# Reading a nanobody interface on a DUF2524 family protein

The surface this nanobody covers is a mostly helical face of a DUF2524 family protein from Bacillaceae. It mixes hydrophobic side chains with glutamines and acidic residues, offering opportunities for packing, hydrogen bonds and charge pairing.

Target sequence: MATRESVDHCLEQCQQAIDFAAAQYEESARQEHNNAGDFNEAQLMLENAYNELDKLLLSANEQQREMLHRKRFQIQQLQNQMILGIRYQ

Starting nanobody sequence: EVQLVESGGGLVQPGGSLTLSCAASGFTVSGAIMAWYRQAPGKKRELVAYIFIGGDTVYMKSVKGRFTISRDNAKNSVYLQMNSLRAEDTAVYYCAAMIVRTKRLYWGQGTLVTVSS

A model of the two together, with the target as the first chain:
């Protein structure tokens, strides 16, 4: 069973990574061609967060699993938005 | 008004050390993700290091082991300790904050670091 402390810590860092990546993505979208490096770093942050969630899911109880899955969906949603924005522009 | 003011840039020899400071006003640094970016001449701005609200730090591979980001909540400031400096570290260094309440990214004006013999 994953500890409450480790799950809470992971959820907090994932939310911060989501917020940081979203802020970078919005700035990059307004500044065409100048922020490719920032976009790559945002994707790496989200991938690291996703991987930490997956590790905890292996030992999570049902309540913890629900919270971790919801956060994972938020990460995936932002990753998809970033991909579509690049292709559509 | 949110302001970030960098200082501490200058000329340093390869292998040398330098400490950059970022004084924040208009928000508390403990309520934001604080970051350092840099932009070398003719290159895109890149992330160097950042510190989560809870205090954990993340570094780009090129600077890990040489640079240390830290935060002083009492002085409302963020620092970048740069050791073992190389010519490729030459850049304008920017302090940045992502404030959780606004979810906006704020930038300082930058401080120039030149690593040259």
């Amino acid at each position: 069973m994953a500890t409450r402390e480790s799950v809470d810590h992971c959820l907090e860092q994932c939310q911060q990574a989501i917020d940081f990546a979203a802020a970078q993505y919005e700035e990059s979208a307004r500044q065409e061609h100048n922020n490719a490096g920032d976009f790559n770093e945002a994707q790496l942050m989200l991938e690291n967060a996703y991987n930490e969630l997956d590790k905890l899911l292996l030992s999570a109880n049902e309540q913890q699993r629900e919270m971790l899955h919801r956060k994972r969906f938020q990460i995936q949603q932002l990753q998809n938005q970033m991909i579509l924005g690049i292709r559509y522009q | 008004e949110v302001q970030l003011v960098e200082s501490g840039g200058g000329l340093v020899q390869p292998g040398g050390s330098l400490t950059l400071s970022c004084a924040a006003s208009g928000f508390t640094v403990s309520g934001a993700i604080m970051a350092w970016y840099r932009q070398a001449p003719g290159k895109k701005r890149e992330l160097v290091a950042y510190i989560f609200i809870g205090g954990d730090t993340v570094y780009m591979k090129s600077v890990k082991g040489r640079f240390t980001i830290s935060r002083d909540n009492a002085k409302n400031s963020v620092y970048l300790q740069m050791n073992s400096l190389r010519a490729e570290d030459t850049a304008v260094y920017y302090c940045a904050a992502m404030i959780v309440r606004t979810k906006r990214l704020y930038w300082g004006q930058g401080t120039l670091v030149t690593v040259s013999s």

Numbering runs sequentially along each chain, with no antibody numbering scheme, and residues belong to the binder unless marked as the target's. All structures and effects on binding are computed estimates, untested by experiment. Each step applies one or more swaps to the running best, initially the starting design, and is compared with it.

## CDR3 beside target Phe20 and Gln24

What happens with Leu105Met in CDR3?

Prediction: The design ranks lower. Leu105 rests against target Phe20 and Gln24, whereas the methionine variant cannot be confidently placed on the target. Methionine is also hydrophobic, but its flexible, unbranched chain may fit less snugly.

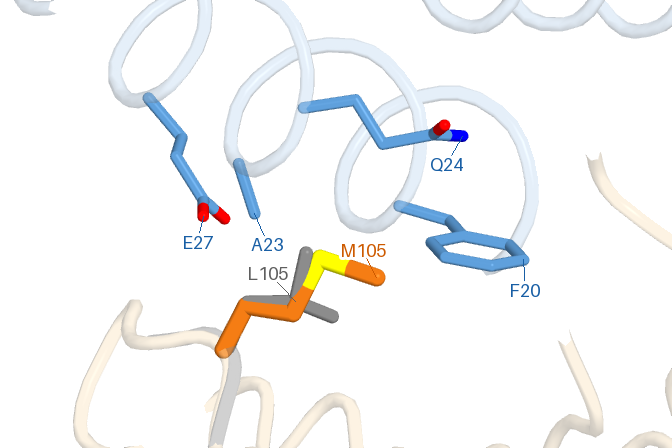
Leu105Met is overlaid on the earlier design's pose, with the old side chain gray, the new one orange, and target Phe20, Ala23, Gln24 and Glu27 blue. Here and below, any dashes link polar atoms that lie close in one sampled model; the discussion ignores those that don't recur across predictions.

How does an aromatic ring fare there, with Leu105Tyr?

Prediction: It ranks far lower, and no reliable binding arrangement emerges. Tyrosine's rigid ring may be too bulky for the space leucine occupies beside target Phe20 and Gln24.

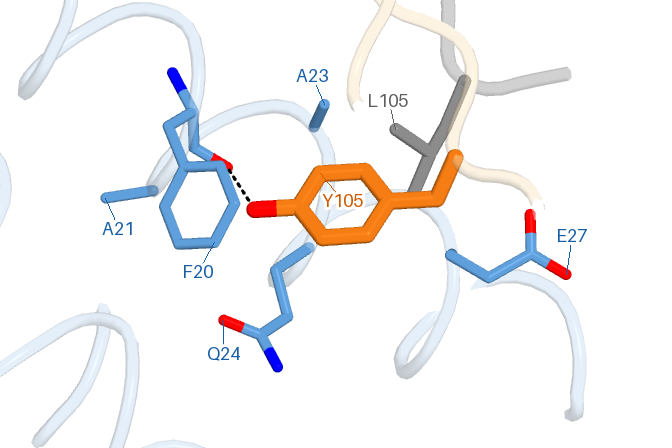
Leu105Tyr is shown with target Phe20, Ala23, Gln24 and Glu27.

## CDR2 along target His9, Gln13 and Gln16

What does Asp56Gly do in CDR2?

Prediction: This swap is predicted to be damaging. Asp56 hydrogen-bonds to target His9 and Gln13, and the variant's placement is uncertain. Glycine has no side chain to accept such bonds and may also loosen the loop.

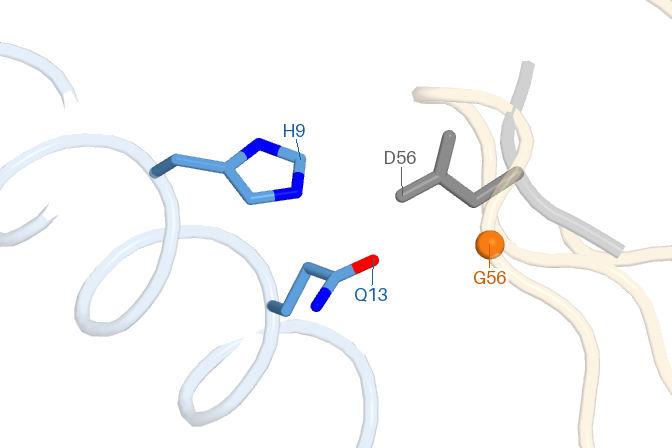
Asp56Gly appears beside target His9 and Gln13.

What about two CDR2 swaps together, Ile53His+Asp56Tyr?

Prediction: The pair ranks far lower. Ile53 lies against target Gln16 and makes a backbone hydrogen bond to it, while Asp56 bonds to target His9 and Gln13. Two rings may crowd this patch, but the variant yields no dependable pose, and neither swap can be blamed individually.

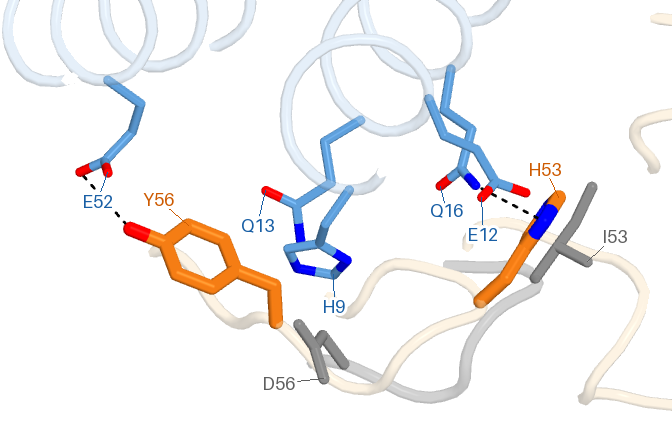
Ile53His+Asp56Tyr is drawn with target His9, Glu12, Gln13 and Gln16.

How does Ile53Leu, which moves the side chain's branch point, compare?

Prediction: It ranks higher and becomes the running best. Leu53 keeps both the backbone hydrogen bond and the packing with target Gln16, so the contacts alone do not explain the gain.

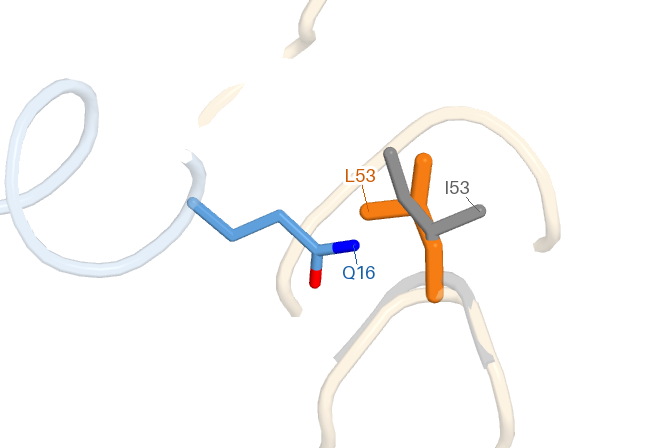
Ile53Leu is shown next to target Gln16.

## The loops around target Phe20 and Met45

What follows from Ile33Thr+Ala35Val in CDR1?

Prediction: Together they are predicted to be strongly damaging. Ile33 touches target Gln16 and Phe20, and Ala35 meets the same ring; the variant has no trustworthy pose. Added polarity at 33 or added bulk at 35 could disturb this packing, but their effects cannot be separated.

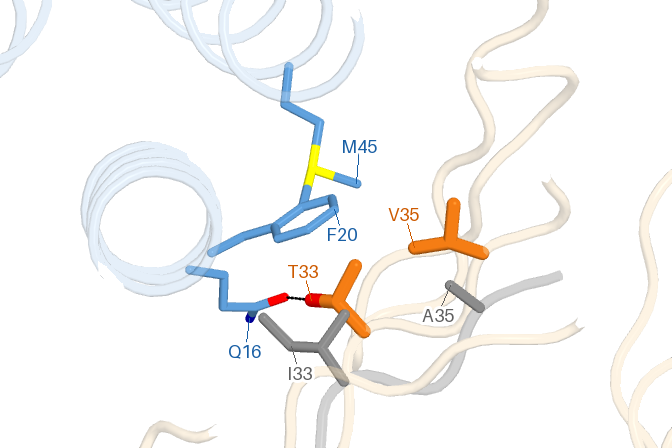
Ile33Thr+Ala35Val appears with target Gln16, Phe20 and Met45.

How does CDR3 respond to a polar side chain, with Leu105Gln?

Prediction: The variant ranks far lower, and its position on the target is unresolved. An amide is probably a poor substitute for leucine's nonpolar surface against target Phe20, even with target Gln24 nearby as a possible partner.

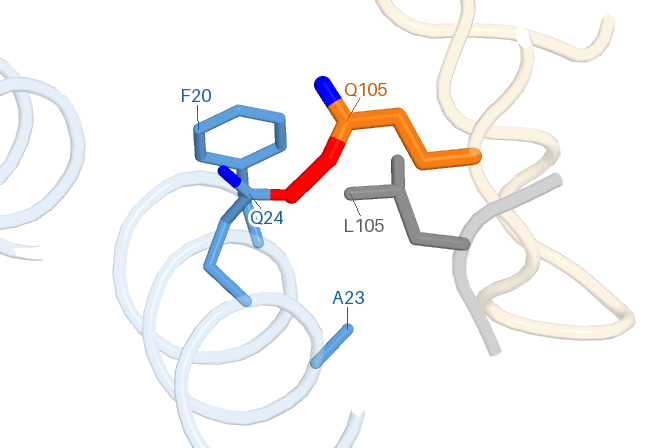
Leu105Gln is shown with target Phe20, Ala23 and Gln24.

What does Tyr50Ile do in CDR2?

Prediction: It ranks lower. Isoleucine still meets target Phe20 and Met45, and Tyr37, Lys44 and Asp56 gain packing against target Gln24, Asn35 and Gln13, respectively. However, framework Leu47 loses its backbone hydrogen bond to target Glu41. Tyrosine's broad ring may help seat the neighboring framework.

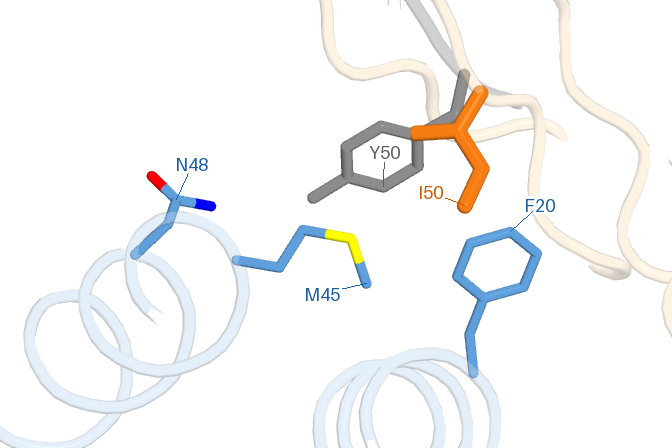
Tyr50Ile is drawn beside target Phe20, Met45 and Asn48.

And a charge at the same position, Tyr50Arg?

Prediction: Heavy damage is predicted, and no convincing complex forms in the model. Tyrosine's partners, target Phe20 and Met45, are hydrophobic and probably offer little compensation for taking a charged group out of water.

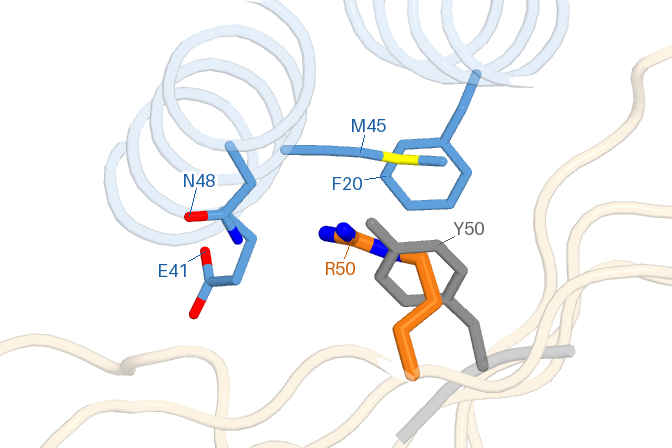
Tyr50Arg appears with target Phe20, Glu41, Met45 and Asn48.

Where does the shorter CDR3 side chain of Leu105Val rank?

Prediction: It ranks far lower, with no dependable placement. Valine may fail to reach target Phe20 and Gln24. Alongside methionine, tyrosine and glutamine, it suggests that this position needs leucine's shape as well as its hydrophobicity.

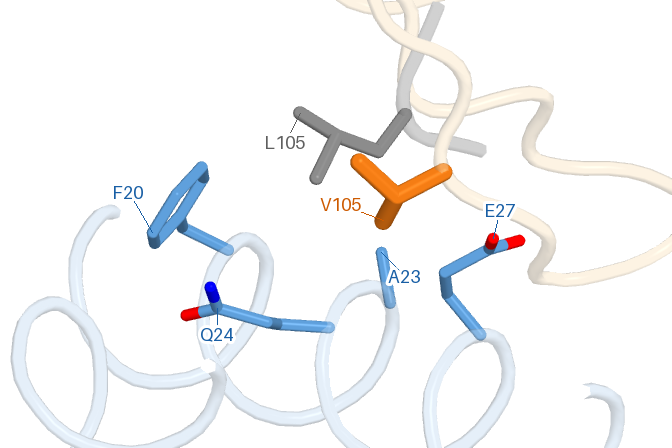
Leu105Val is shown with target Phe20, Ala23, Gln24 and Glu27.

What does a similar shortening do in CDR1, with Ile33Val?

Prediction: The swap is predicted to be advantageous and joins Leu53 in the running best. Val33 retains contact with target Gln16 and Phe20. Elsewhere, Val58 now meets target Asn48, and framework Trp107 hydrogen-bonds to target Glu27. Removing one carbon may let the nanobody settle into these additional contacts.

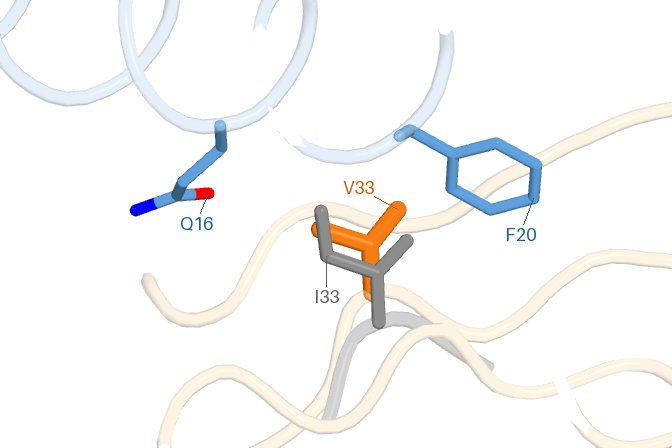
Ile33Val is drawn against target Gln16 and Phe20.

## The stretch from target Gln13 to Phe20

How does the CDR3 pair Met98Leu+Lys103Met fare?

Prediction: It ranks far lower. Met98 lies across target Asp19 and Phe20, and Lys103 touches that same aspartate. The variant cannot be placed reliably. Branching at 98, losing the positive charge at 103, or both could be responsible.

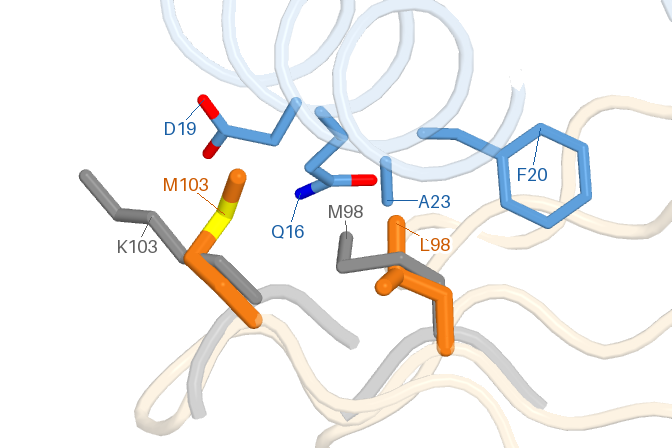
Met98Leu+Lys103Met appears with target Gln16, Asp19, Phe20 and Ala23.

What about the single swap Met98Phe?

Prediction: This is predicted to be strongly damaging. Phe98 keeps contact with target Asp19 and Phe20 and adds target Ala23, while Tyr37, Tyr50 and Asp56 also gain some packing. Yet Val33 loses target Gln16, and Tyr37 loses target Phe20 and Glu41. The rigid ring may shift its neighbors, so that a local gain carries a wider cost.

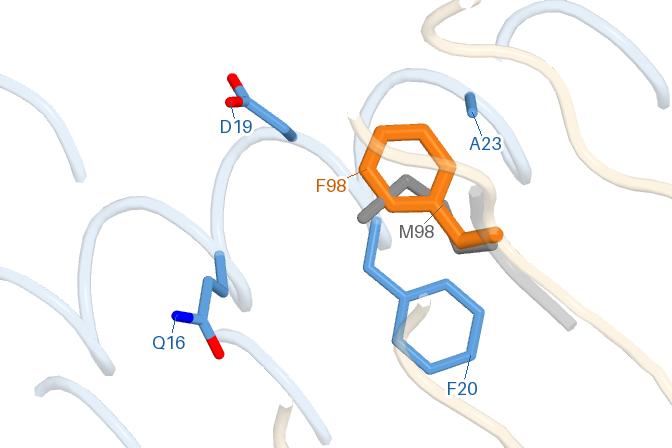
Met98Phe is shown with target Gln16, Asp19, Phe20 and Ala23.

What comes of Leu53Thr+Arg101Pro, in CDR2 and CDR3?

Prediction: The pair ranks higher, and both swaps enter the running best. Thr53 preserves the backbone hydrogen bond and packing with target Gln16 and adds a hydrogen bond to it, as suits a hydroxyl beside an amide. Neither arginine nor proline at 101 touches the target consistently, though proline may stiffen the loop.

Elsewhere, Lys44, Asp56 and Val100 gain packing against target Gly37, Gln13 and Gln16, respectively, and Arg104 no longer sits near the like charge of target Arg30. Neither swap can be given the credit alone.

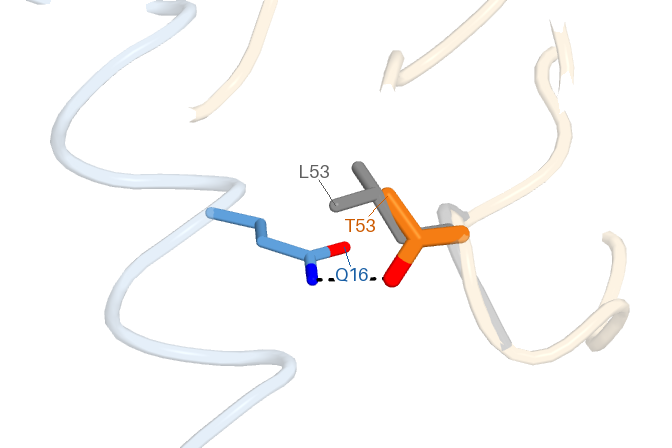
Leu53Thr is drawn beside target Gln16.

How does exchanging one positive residue for another, Lys103Arg, affect CDR3?

Prediction: The design ranks far lower. Arginine keeps the packing and salt bridge with target Asp19 and also reaches target Ala22. Tyr50 gains contact with target Phe20, while framework Met60 loses target Leu44. These modest changes do not readily explain so large a drop.

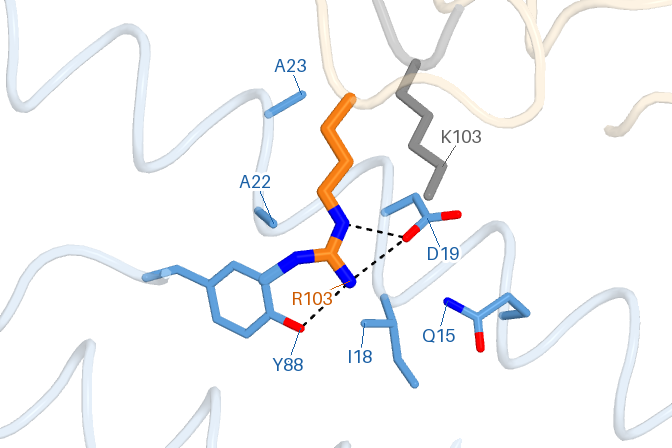
Lys103Arg appears among target residues including Asp19, Ala22 and Ala23.

What does Phe52Thr do in CDR2?

Prediction: It is predicted to be very damaging. Phe52 rests on target Gln13 and Gln16, which threonine only grazes. Asp56 loses its hydrogen bond to target Gln13, and Val100 and Lys44 lose their packing with target Gln16 and Gly37, respectively. A new salt bridge from Lys44 to target Asp38 and contact between Tyr50 and target Phe20 apparently cannot compensate. Even polar glutamines seem to benefit from a broad ring to lie against.

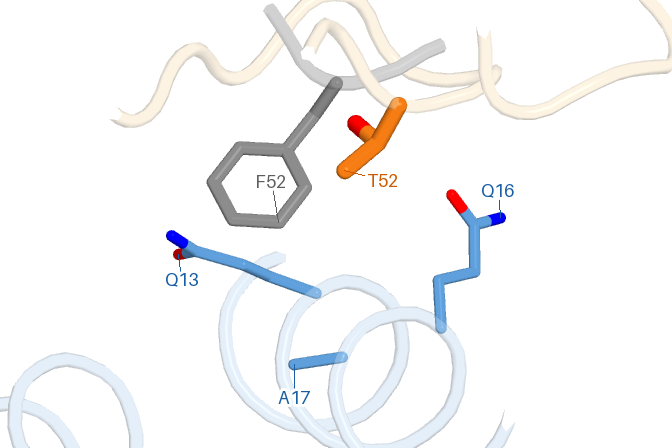
Phe52Thr is shown with target Gln13, Gln16 and Ala17.

And at the neighboring position, what about Thr53Asp?

Prediction: It ranks far lower. Aspartate retains threonine's hydrogen bonds and packing with target Gln16, but brings a negative charge close to target Glu12. Repulsion is the likely cost, one that isoleucine, leucine and threonine all avoid.

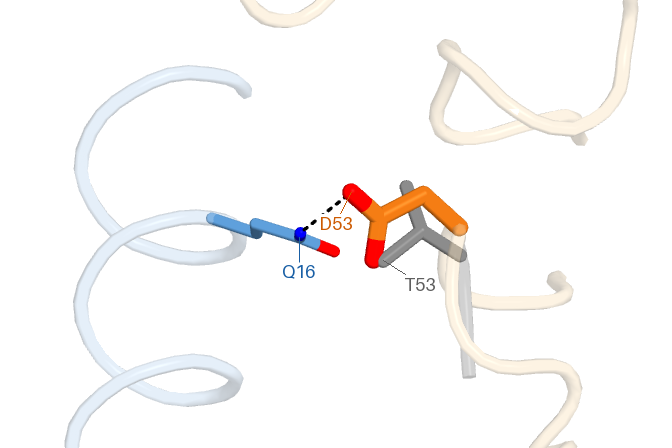
Thr53Asp is drawn next to target Gln16.

What happens with Asp56Ser+Met98Thr, in CDR2 and CDR3?

Prediction: The combination ranks far lower. Asp56 hydrogen-bonds to target His9 and Gln13, and Met98 covers target Asp19 and Phe20, whereas the variant finds no reliable seat. The shorter side chains may fall short of these partners, though each swap's share of the loss is unknown.

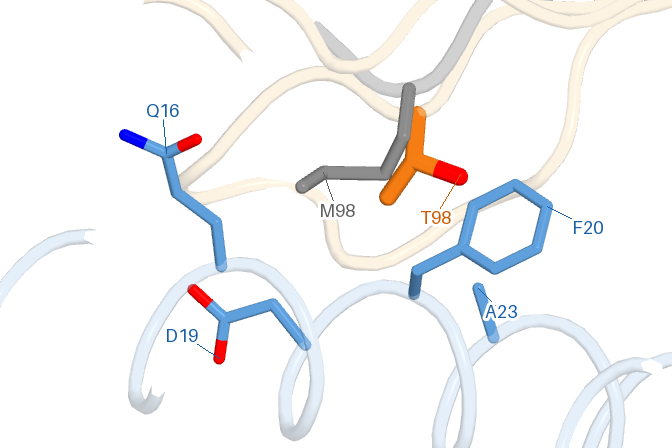
Met98Thr appears with target Gln16, Asp19, Phe20 and Ala23.

How does CDR1 take a smaller side chain, with Val33Ala?

Prediction: The swap is predicted to be strongly damaging, and the bound arrangement becomes uncertain. Alanine's methyl group is probably too short to replace valine against target Gln16 and Phe20. Since valine also outranks isoleucine, this position appears to favor an intermediate size.

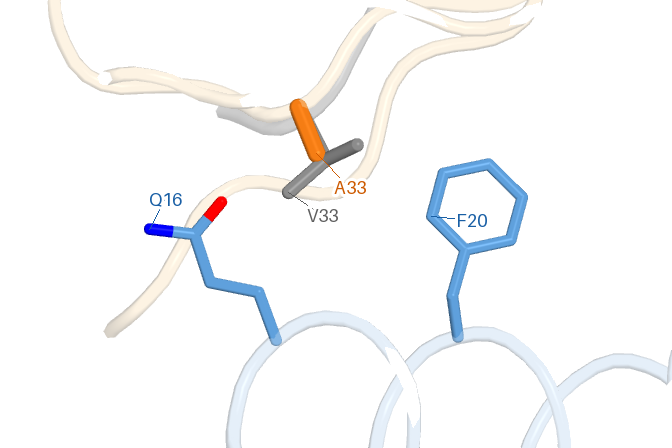
Val33Ala is shown beside target Gln16 and Phe20.

## The whole interface

The best design overall carries Ile33Val+Ile53Thr+Arg101Pro. It ranks far higher than the start, and its interface is predicted with moderate confidence.

Final nanobody sequence: EVQLVESGGGLVQPGGSLTLSCAASGFTVSGAVMAWYRQAPGKKRELVAYIFTGGDTVYMKSVKGRFTISRDNAKNSVYLQMNSLRAEDTAVYYCAAMIVPTKRLYWGQGTLVTVSS

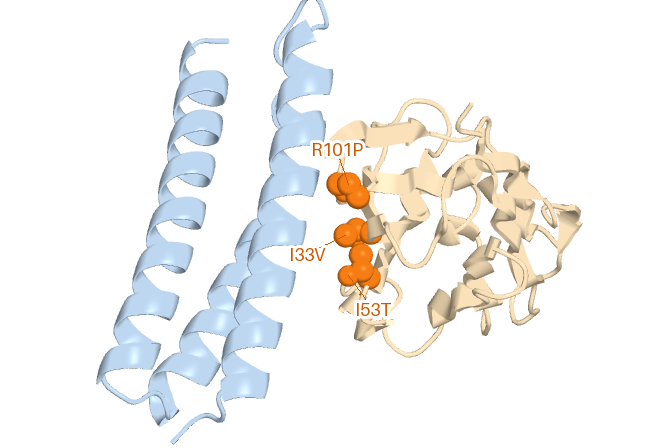
The final complex shows the target in pale blue and the binder in pale orange, with the side chains that differ from the start as orange spheres.

The predictions favor closely fitted hydrophobic side chains around target Phe20: valine at 33, flexible methionine at 98 and leucine at 105. They also favor aromatic rings in CDR2, with Tyr50 against target Met45 and Phe52 across target Gln13 and Gln16. Polar partners complete the preferred surface: Asp56 for target His9 and Gln13, Lys103 for target Asp19, and an uncharged residue at 53 for target Gln16, where threonine ranks highest in combination with Pro101.

They disfavor a negative charge near target Glu12, arginine at 50, bulky rings at 98 or 105, and side chains too short to reach their partners at 33, 52, 56 or 105. Even a conservative swap such as Lys103Arg can be predicted to do heavy damage, so shape appears to matter here as well as chemical class.